The site on this Xenorhabdus tail fiber assembly protein posed a mixed chemical problem. Its strands and loops exposed backbone groups able to form hydrogen bonds, while aromatic rings, methionines and arginines lay close by. A binder had to cover the nonpolar surface and still find partners for the polar groups it shut off from water.

Target sequence: MYYYSAKMNAFYPVEMKQRYIDAGSWPDDGIEVSESVFNEFAIIDPPVGKRRVAGSDGLPAWGDIPPPTPEEWQRSAEREKQRLMNEARDKIAPLQDAVDLEMA

The starting binder was a 122-residue nanobody: EVQLVESGGGLVQPGGSLRLSCAASGFTFSSKAMSWVRQAPGKGLEWIGRIDTGGSTYYNPSLKSLVTISRDNSKNTLYLQMNSLRAEDTATYYCARVSSPYSDEPLAFDIWGQGTTVTVSS

The predicted pose of the binder on its target:
Amino acid sequence: MYYYSAKMNAFYPVEMKQRYIDAGSWPDDGIEVSESVFNEFAIIDPPVGKRRVAGSDGLPAWGDIPPPTPEEWQRSAEREKQRLMNEARDKIAPLQDAVDLEMA
Amino acid sequence: EVQLVESGGGLVQPGGSLRLSCAASGFTFSSKAMSWVRQAPGKGLEWIGRIDTGGSTYYNPSLKSLVTISRDNSKNTLYLQMNSLRAEDTATYYCARVSSPYSDEPLAFDIWGQGTTVTVSS
């Protein structure tokens, strides 16, 4: 059994609930969903051009991948910059790997 | 059947190194961000780091000098390299699948491994 949080657009295994609460990371809007819902939206690959989104009923749904907002462009650019820096490091890692001490 | 199975734990001396593995099955591993988390005895969950589908890594700042996360998509395997281990690194180490790959929200994991225990003791 899983909880789904529409706010986080994420699934949480029920057996981990207490550990999440203890860590302060349990969502306040979780609803219990079946394993078949979890399989459809989290295990089976999304339909082409779709991503999982939170439906208006608080359940997962398929939505189109929307155009980024300016703020989302900035966050995506920062993640891509980090990815490119890590990728360059990985290409030279067998010779001199000083992995990511300054990049966290 | 969806599984994450950690291995490589055991007893190690202070200052030692250890590489943990996580074998994934039952989902498309290459399309999912993955994470390592640990839990010391009597403590809460502590996030170690994340590796995205493109290979970008992000680490807990308090651990970044000690750990390296990598993945081999051809083997459906996630790795955690740990160096300069100390007694405080004694914990159960879990691999976990990130549930929300498009969000900057706190880490949320929908699939957890059973964990592998690392004991750092002289």

All structures and outcomes were computed rather than measured, so every statement about binding is a prediction from a modeled interface. Numbering runs sequentially along each chain and follows no antibody scheme. Each step made one mutation in the baseline, the best design up to that point.

## Step 1: S99R

Mutating S to R at position 99 was predicted to destabilize the complex severely. This CDR3 serine had rested against target A10, hydrogen-bonded to the backbone of target F11, and used its own backbone to bond to target R52. The arginine variant gave no reliable pose, perhaps because so long a side chain could not fit beside the strand.

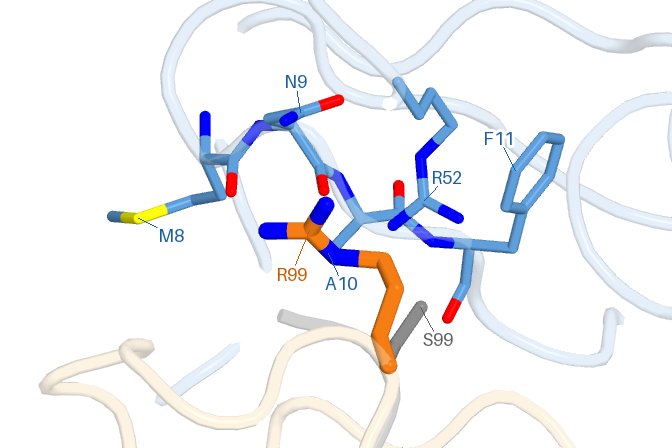
S to R at position 99, laid onto the earlier pose, with the old side chain gray, the new one orange, and target residues including A10, F11 and R52 blue. Dashes in these pictures mark polar contacts in a single prediction; some don't hold up in repeat predictions, and the text doesn't count them.

## Step 2: S100I

The variant with S to I at position 100 showed a loss of predicted affinity and was dropped. In CDR3, serine had hydrogen-bonded to the backbone of target M8 and N9. Isoleucine only grazed those residues and target R52 in a shifted pose. Its side chain cannot form hydrogen bonds, which probably explained the loss.

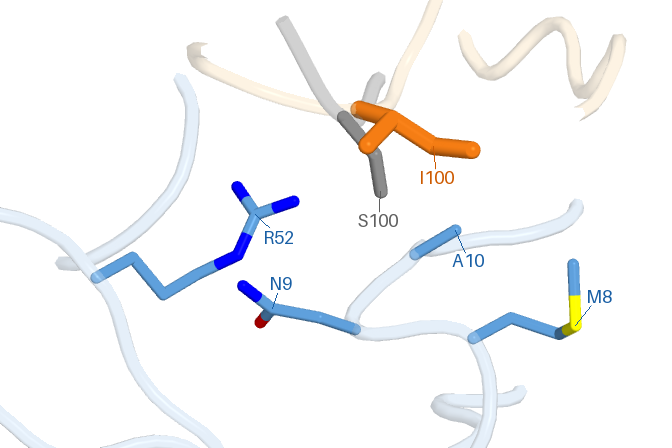
S to I at position 100, beside target M8, N9, A10 and R52.

## Step 3: S100N

Changing S to N at position 100 favored binding in the model, and this variant became the baseline. The pose shifted, with asparagine keeping the hydrogen bond to the backbone of target M8 and trading the bond to target N9 for packing. The amide may have offered a useful balance, polar enough for the backbone and long enough to cover more surface.

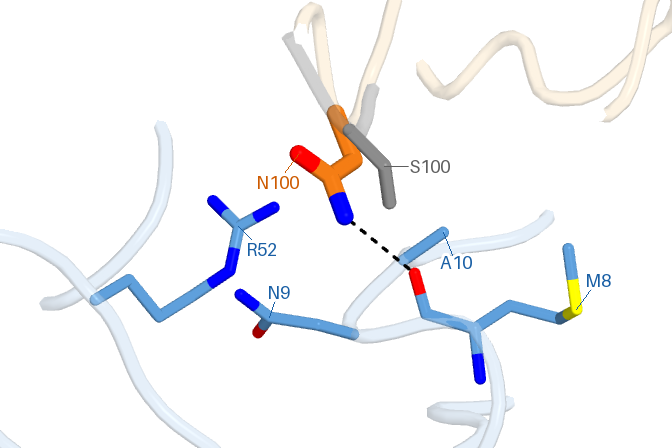
S to N at position 100, beside target M8, N9, A10 and R52.

## Step 4: A108S

With A to S at position 108, the binder was expected to bind about as strongly as before, so alanine stayed. Both side chains lay against target Y12, and serine added a hydrogen bond to it. However, the pose moved and the backbone of binder L107 lost its bond to target Y20, so gain and loss may have canceled.

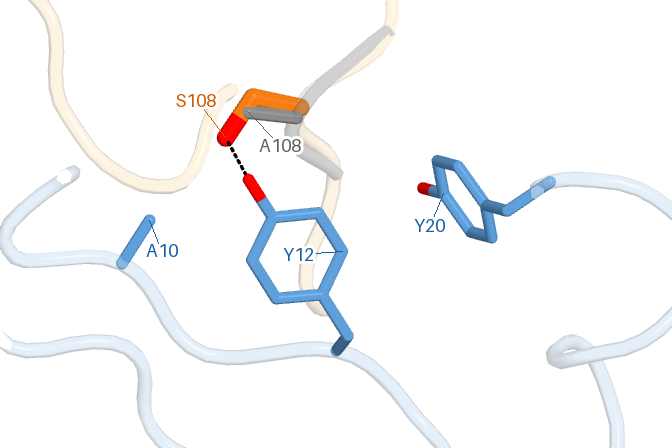
A to S at position 108, with the old binder laid onto the new pose near target A10, Y12 and Y20.

## Step 5: D110G

After D to G at position 110, predicted affinity fell far below the baseline. The CDR3 aspartate had sat against target F11 and F38, and without it the binder could not be placed with confidence. Glycine removes the side chain and frees the backbone, and either effect could have unsettled the loop.

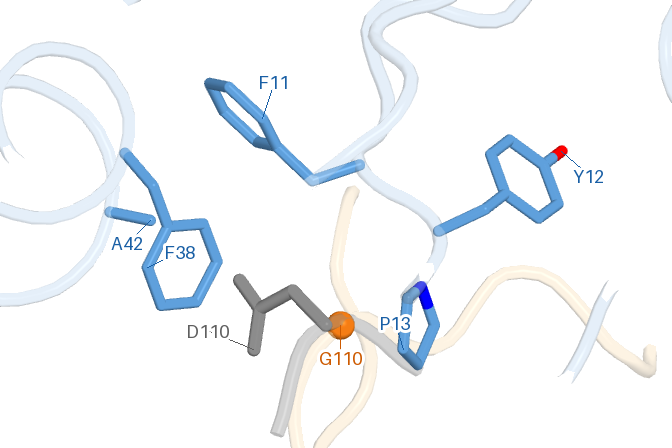
D to G at position 110, among target F11, Y12, P13, F38 and A42.

## Step 6: S99M

For S to M at position 99, modeled engagement with the target faded sharply. No dependable pose emerged to replace the serine's contacts with target A10, F11 and R52. Methionine is uncharged, so charge alone was unlikely to explain the arginine result, and extra bulk or the missing hydroxyl seemed a better explanation.

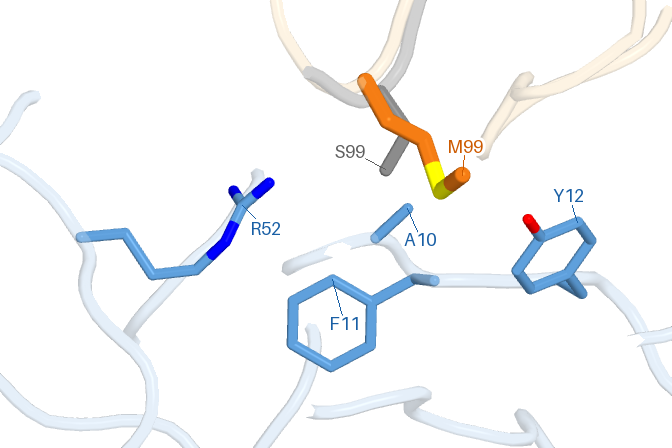
S to M at position 99, laid onto the earlier pose beside target A10, F11, Y12 and R52.

## Step 7: D110W

The computed outcome of D to W at position 110 was a much less stable complex. An indole might have seemed a natural partner for target F11 and F38, the rings that aspartate touched, but the model found no convincing arrangement. Together with glycine, this suggested that the position needed a side chain of modest size, and possibly its charge.

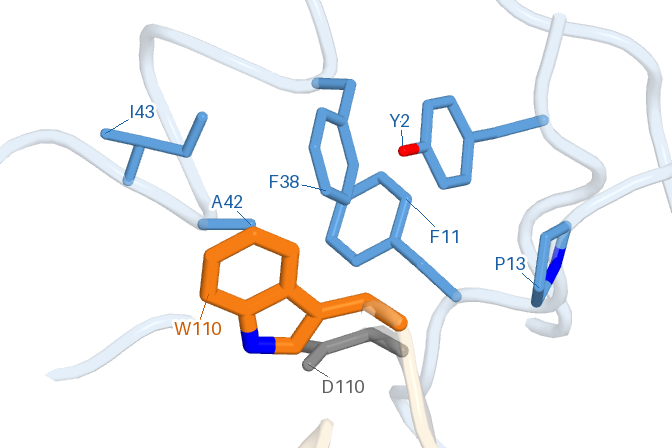
D to W at position 110, among target residues including F11, P13, F38 and I43.

## Step 8: R97W

The variant with R to W at position 97 suffered a large loss of predicted affinity. From the base of CDR3, arginine had hydrogen-bonded to the backbone of target A42. Tryptophan left the pose uncertain, plausibly because its rigid ring could not reproduce the reach and bonding geometry of arginine.

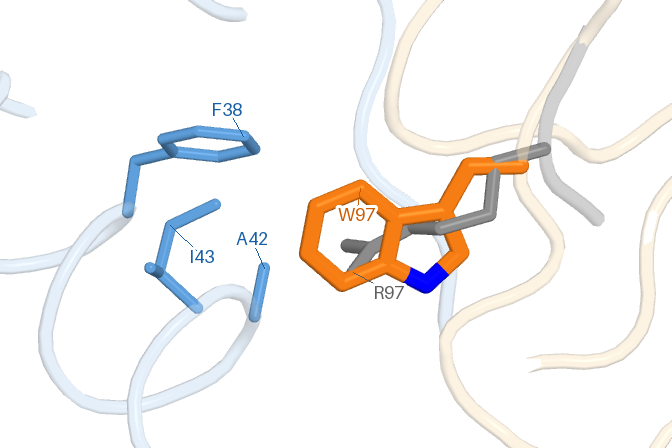
R to W at position 97, near target F38, A42 and I43.

## Step 9: E105L

Within CDR3, E to L at position 105 strongly disfavored binding in the model. Glutamate had leaned on target M8, and the variant had no trustworthy pose. That contact did not explain the result, since leucine ordinarily packs well against methionine.

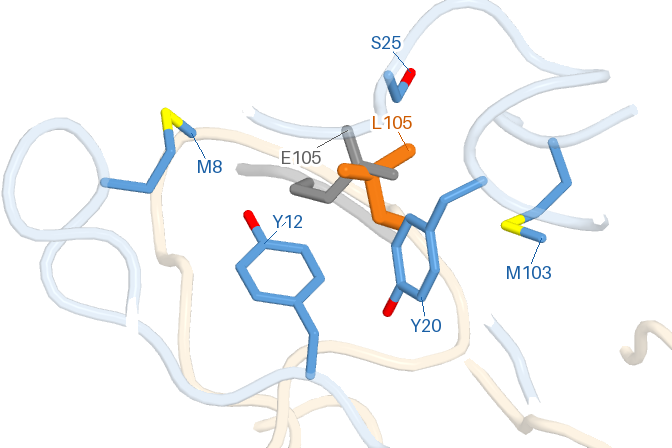
E to L at position 105, with target residues including M8, Y12, Y20 and S25.

## Step 10: N100Y

With N to Y at position 100, the binder was expected to bind less strongly, and asparagine was kept. Tyrosine still lay against target N9 in an altered pose, but the bond to the backbone of target M8 was gone. Isoleucine had also lacked that bond, which pointed to it as a shared advantage of serine and asparagine.

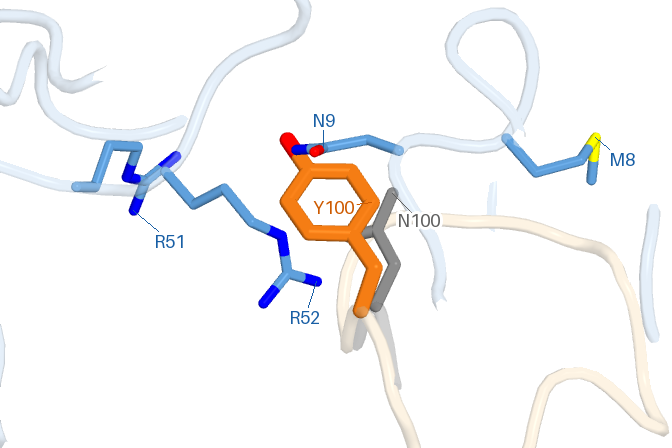
N to Y at position 100, with the old binder laid onto the new pose near target M8, N9, R51 and R52.

## Step 11: F109L

After F to L at position 109, predicted affinity improved, and leucine joined binder N100 in the new baseline. Both residues bonded to target Y20 through their backbone, so the direct contact did not account for the gain. The pose shifted, and the smaller side chain may have let CDR3 settle more comfortably.

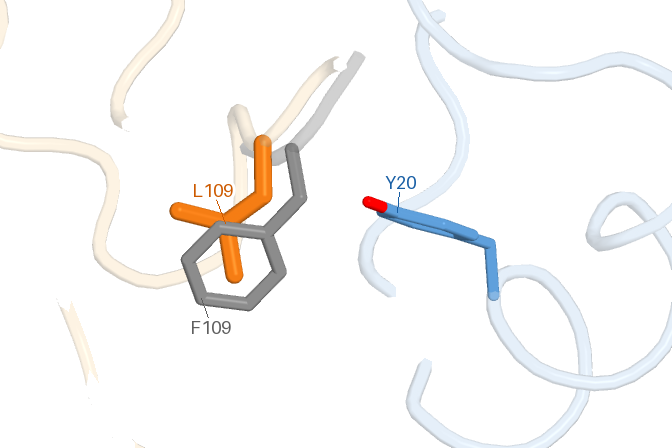
F to L at position 109, beside target Y20.

## Step 12: L109Y

For L to Y at position 109, predicted engagement dropped steeply, and leucine stayed. The backbone bond to target Y20 survived, but the binder moved and its I111 no longer packed against target F38. Both aromatic residues had now ranked below leucine, suggesting that a ring here disturbed how neighboring residues met the target.

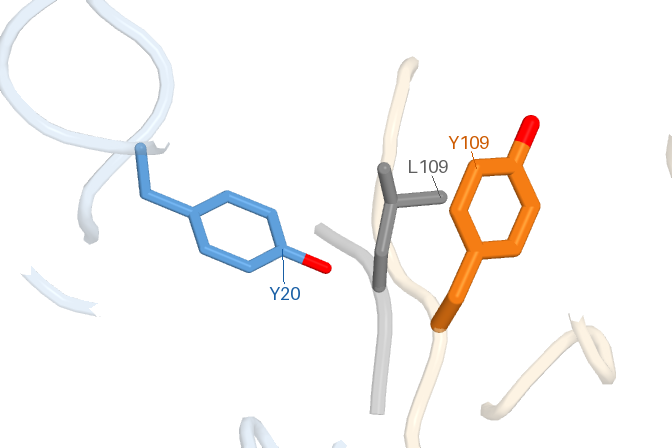
L to Y at position 109, beside target Y20.

## Step 13: S99D

Mutating S to D at position 99 greatly destabilized the modeled complex. Aspartate kept a hydrogen bond to the backbone of target F11 and formed a salt bridge with target R52, but gave up the packing against target A10 and the backbone bond to R52. As the pose changed, binder T28 lost its hydrogen bond to target D45, and binder N100 its packing against target N9. The new charge pair apparently could not repay those losses.

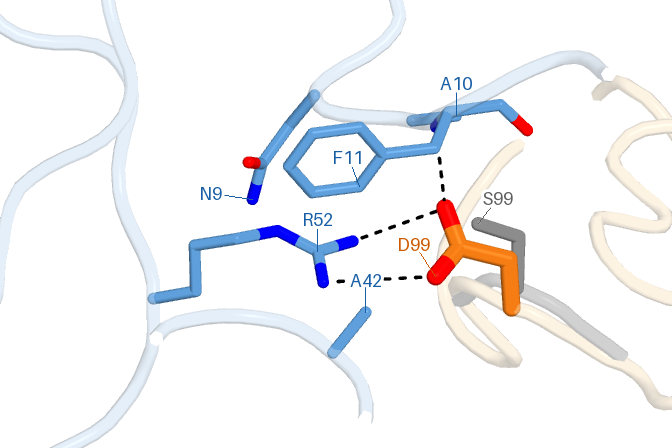
S to D at position 99, with the old binder laid onto the new pose near target residues including A10, F11 and R52.

## Step 14: Y102F

The variant with Y to F at position 102 was roughly level in predicted affinity and was not carried forward. Either ring only brushed target R51, so the hydroxyl of this CDR3 tyrosine seemed to contribute little.

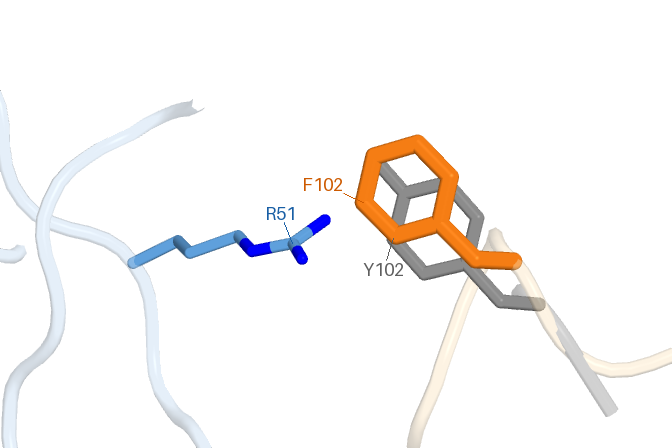
Y to F at position 102, beside target R51.

## Step 15: G55A

Within CDR2, G to A at position 55 had an essentially neutral influence on predicted binding, and the baseline stood. The pose shifted, but neither residue made a lasting contact with the target, which probably explained why the added methyl group mattered so little.

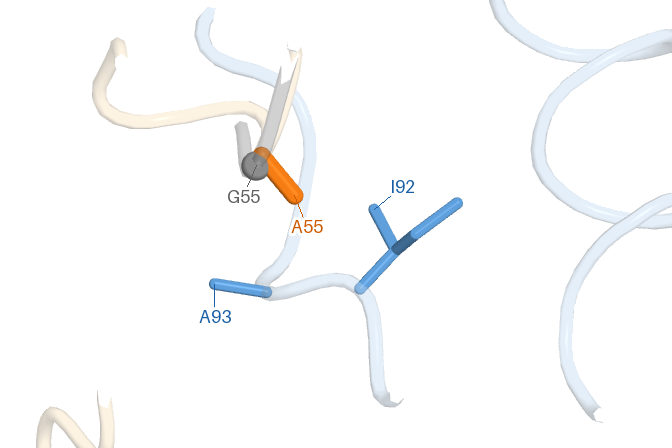
G to A at position 55, with the old binder laid onto the new pose and target I92 and A93 drawn.

## Step 16: S99N

With S to N at position 99, the binder was expected to bind far less strongly. Asparagine preserved the serine's contacts with target A10, F11 and R52 and even added a hydrogen bond to R52, so the contacts did not explain the decline. Every replacement tried here was larger than serine, making crowding a plausible common cause.

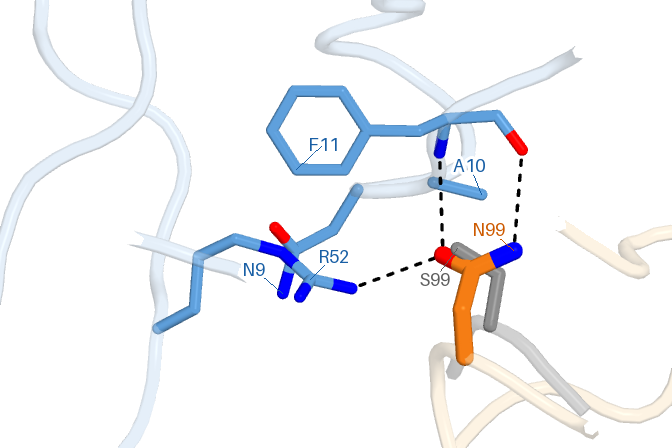
S to N at position 99, beside target N9, A10, F11 and R52.

## Step 17: K32V

After K to V at position 32, predicted affinity stayed close to the baseline, and lysine was retained. This CDR1 residue had made only glancing contact with target A42, and valine made no steady contact in a shifted pose. Little seemed to depend on that touch.

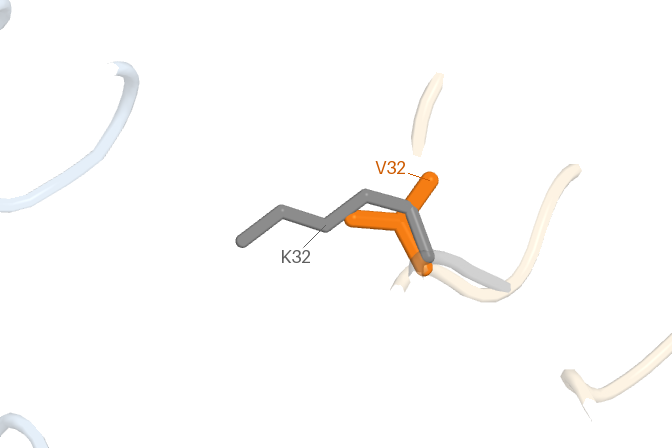
K to V at position 32, with the old binder laid onto the new pose and no target residue close enough to draw.

## The resulting design and the site's preferences

The best design carried S to N at position 100 and F to L at position 109: EVQLVESGGGLVQPGGSLRLSCAASGFTFSSKAMSWVRQAPGKGLEWIGRIDTGGSTYYNPSLKSLVTISRDNSKNTLYLQMNSLRAEDTATYYCARVSNPYSDEPLALDIWGQGTTVTVSS

It ranked far above the start in predicted binding, and its interface was modeled with confidence. Relative to the start, binder L107 had gained contacts with target Y20 and S25, and binder I111 with target F38. The initial salt bridges from binder D104 to target R75 and R79 no longer appeared.

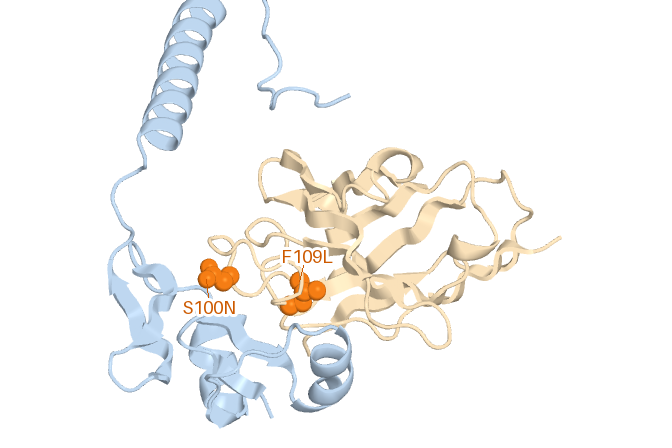
The whole final complex, with the target pale blue, the binder pale orange and the mutated side chains at positions 100 and 109 as orange spheres.

Several contacts outside CDR3 were present in both the starting and final designs, although no mutation tested them. Framework W112 lay against target P13, M16 and Y20, while framework Q39, L45 and Y94 gathered around target R19. Binder V2 touched target I43, and binder T28 bonded to target D45.

Above all, the predictions favored a CDR3 that met the target's backbone with well-fitted polar side chains: arginine at 97 for target A42, serine at 99 for target F11, and asparagine at 100, ahead of serine, for target M8. They also favored glutamate over leucine at 105, leucine over an aromatic ring at 109, and aspartate over either extreme of size at 110. Binder positions 32, 55, 102 and 108 each tolerated the one substitution tried. The changes to avoid, on these predictions, were enlarging position 99, placing bulky hydrophobic groups where side chains bonded to the target's backbone, and adding a polar contact at the expense of the surrounding fit.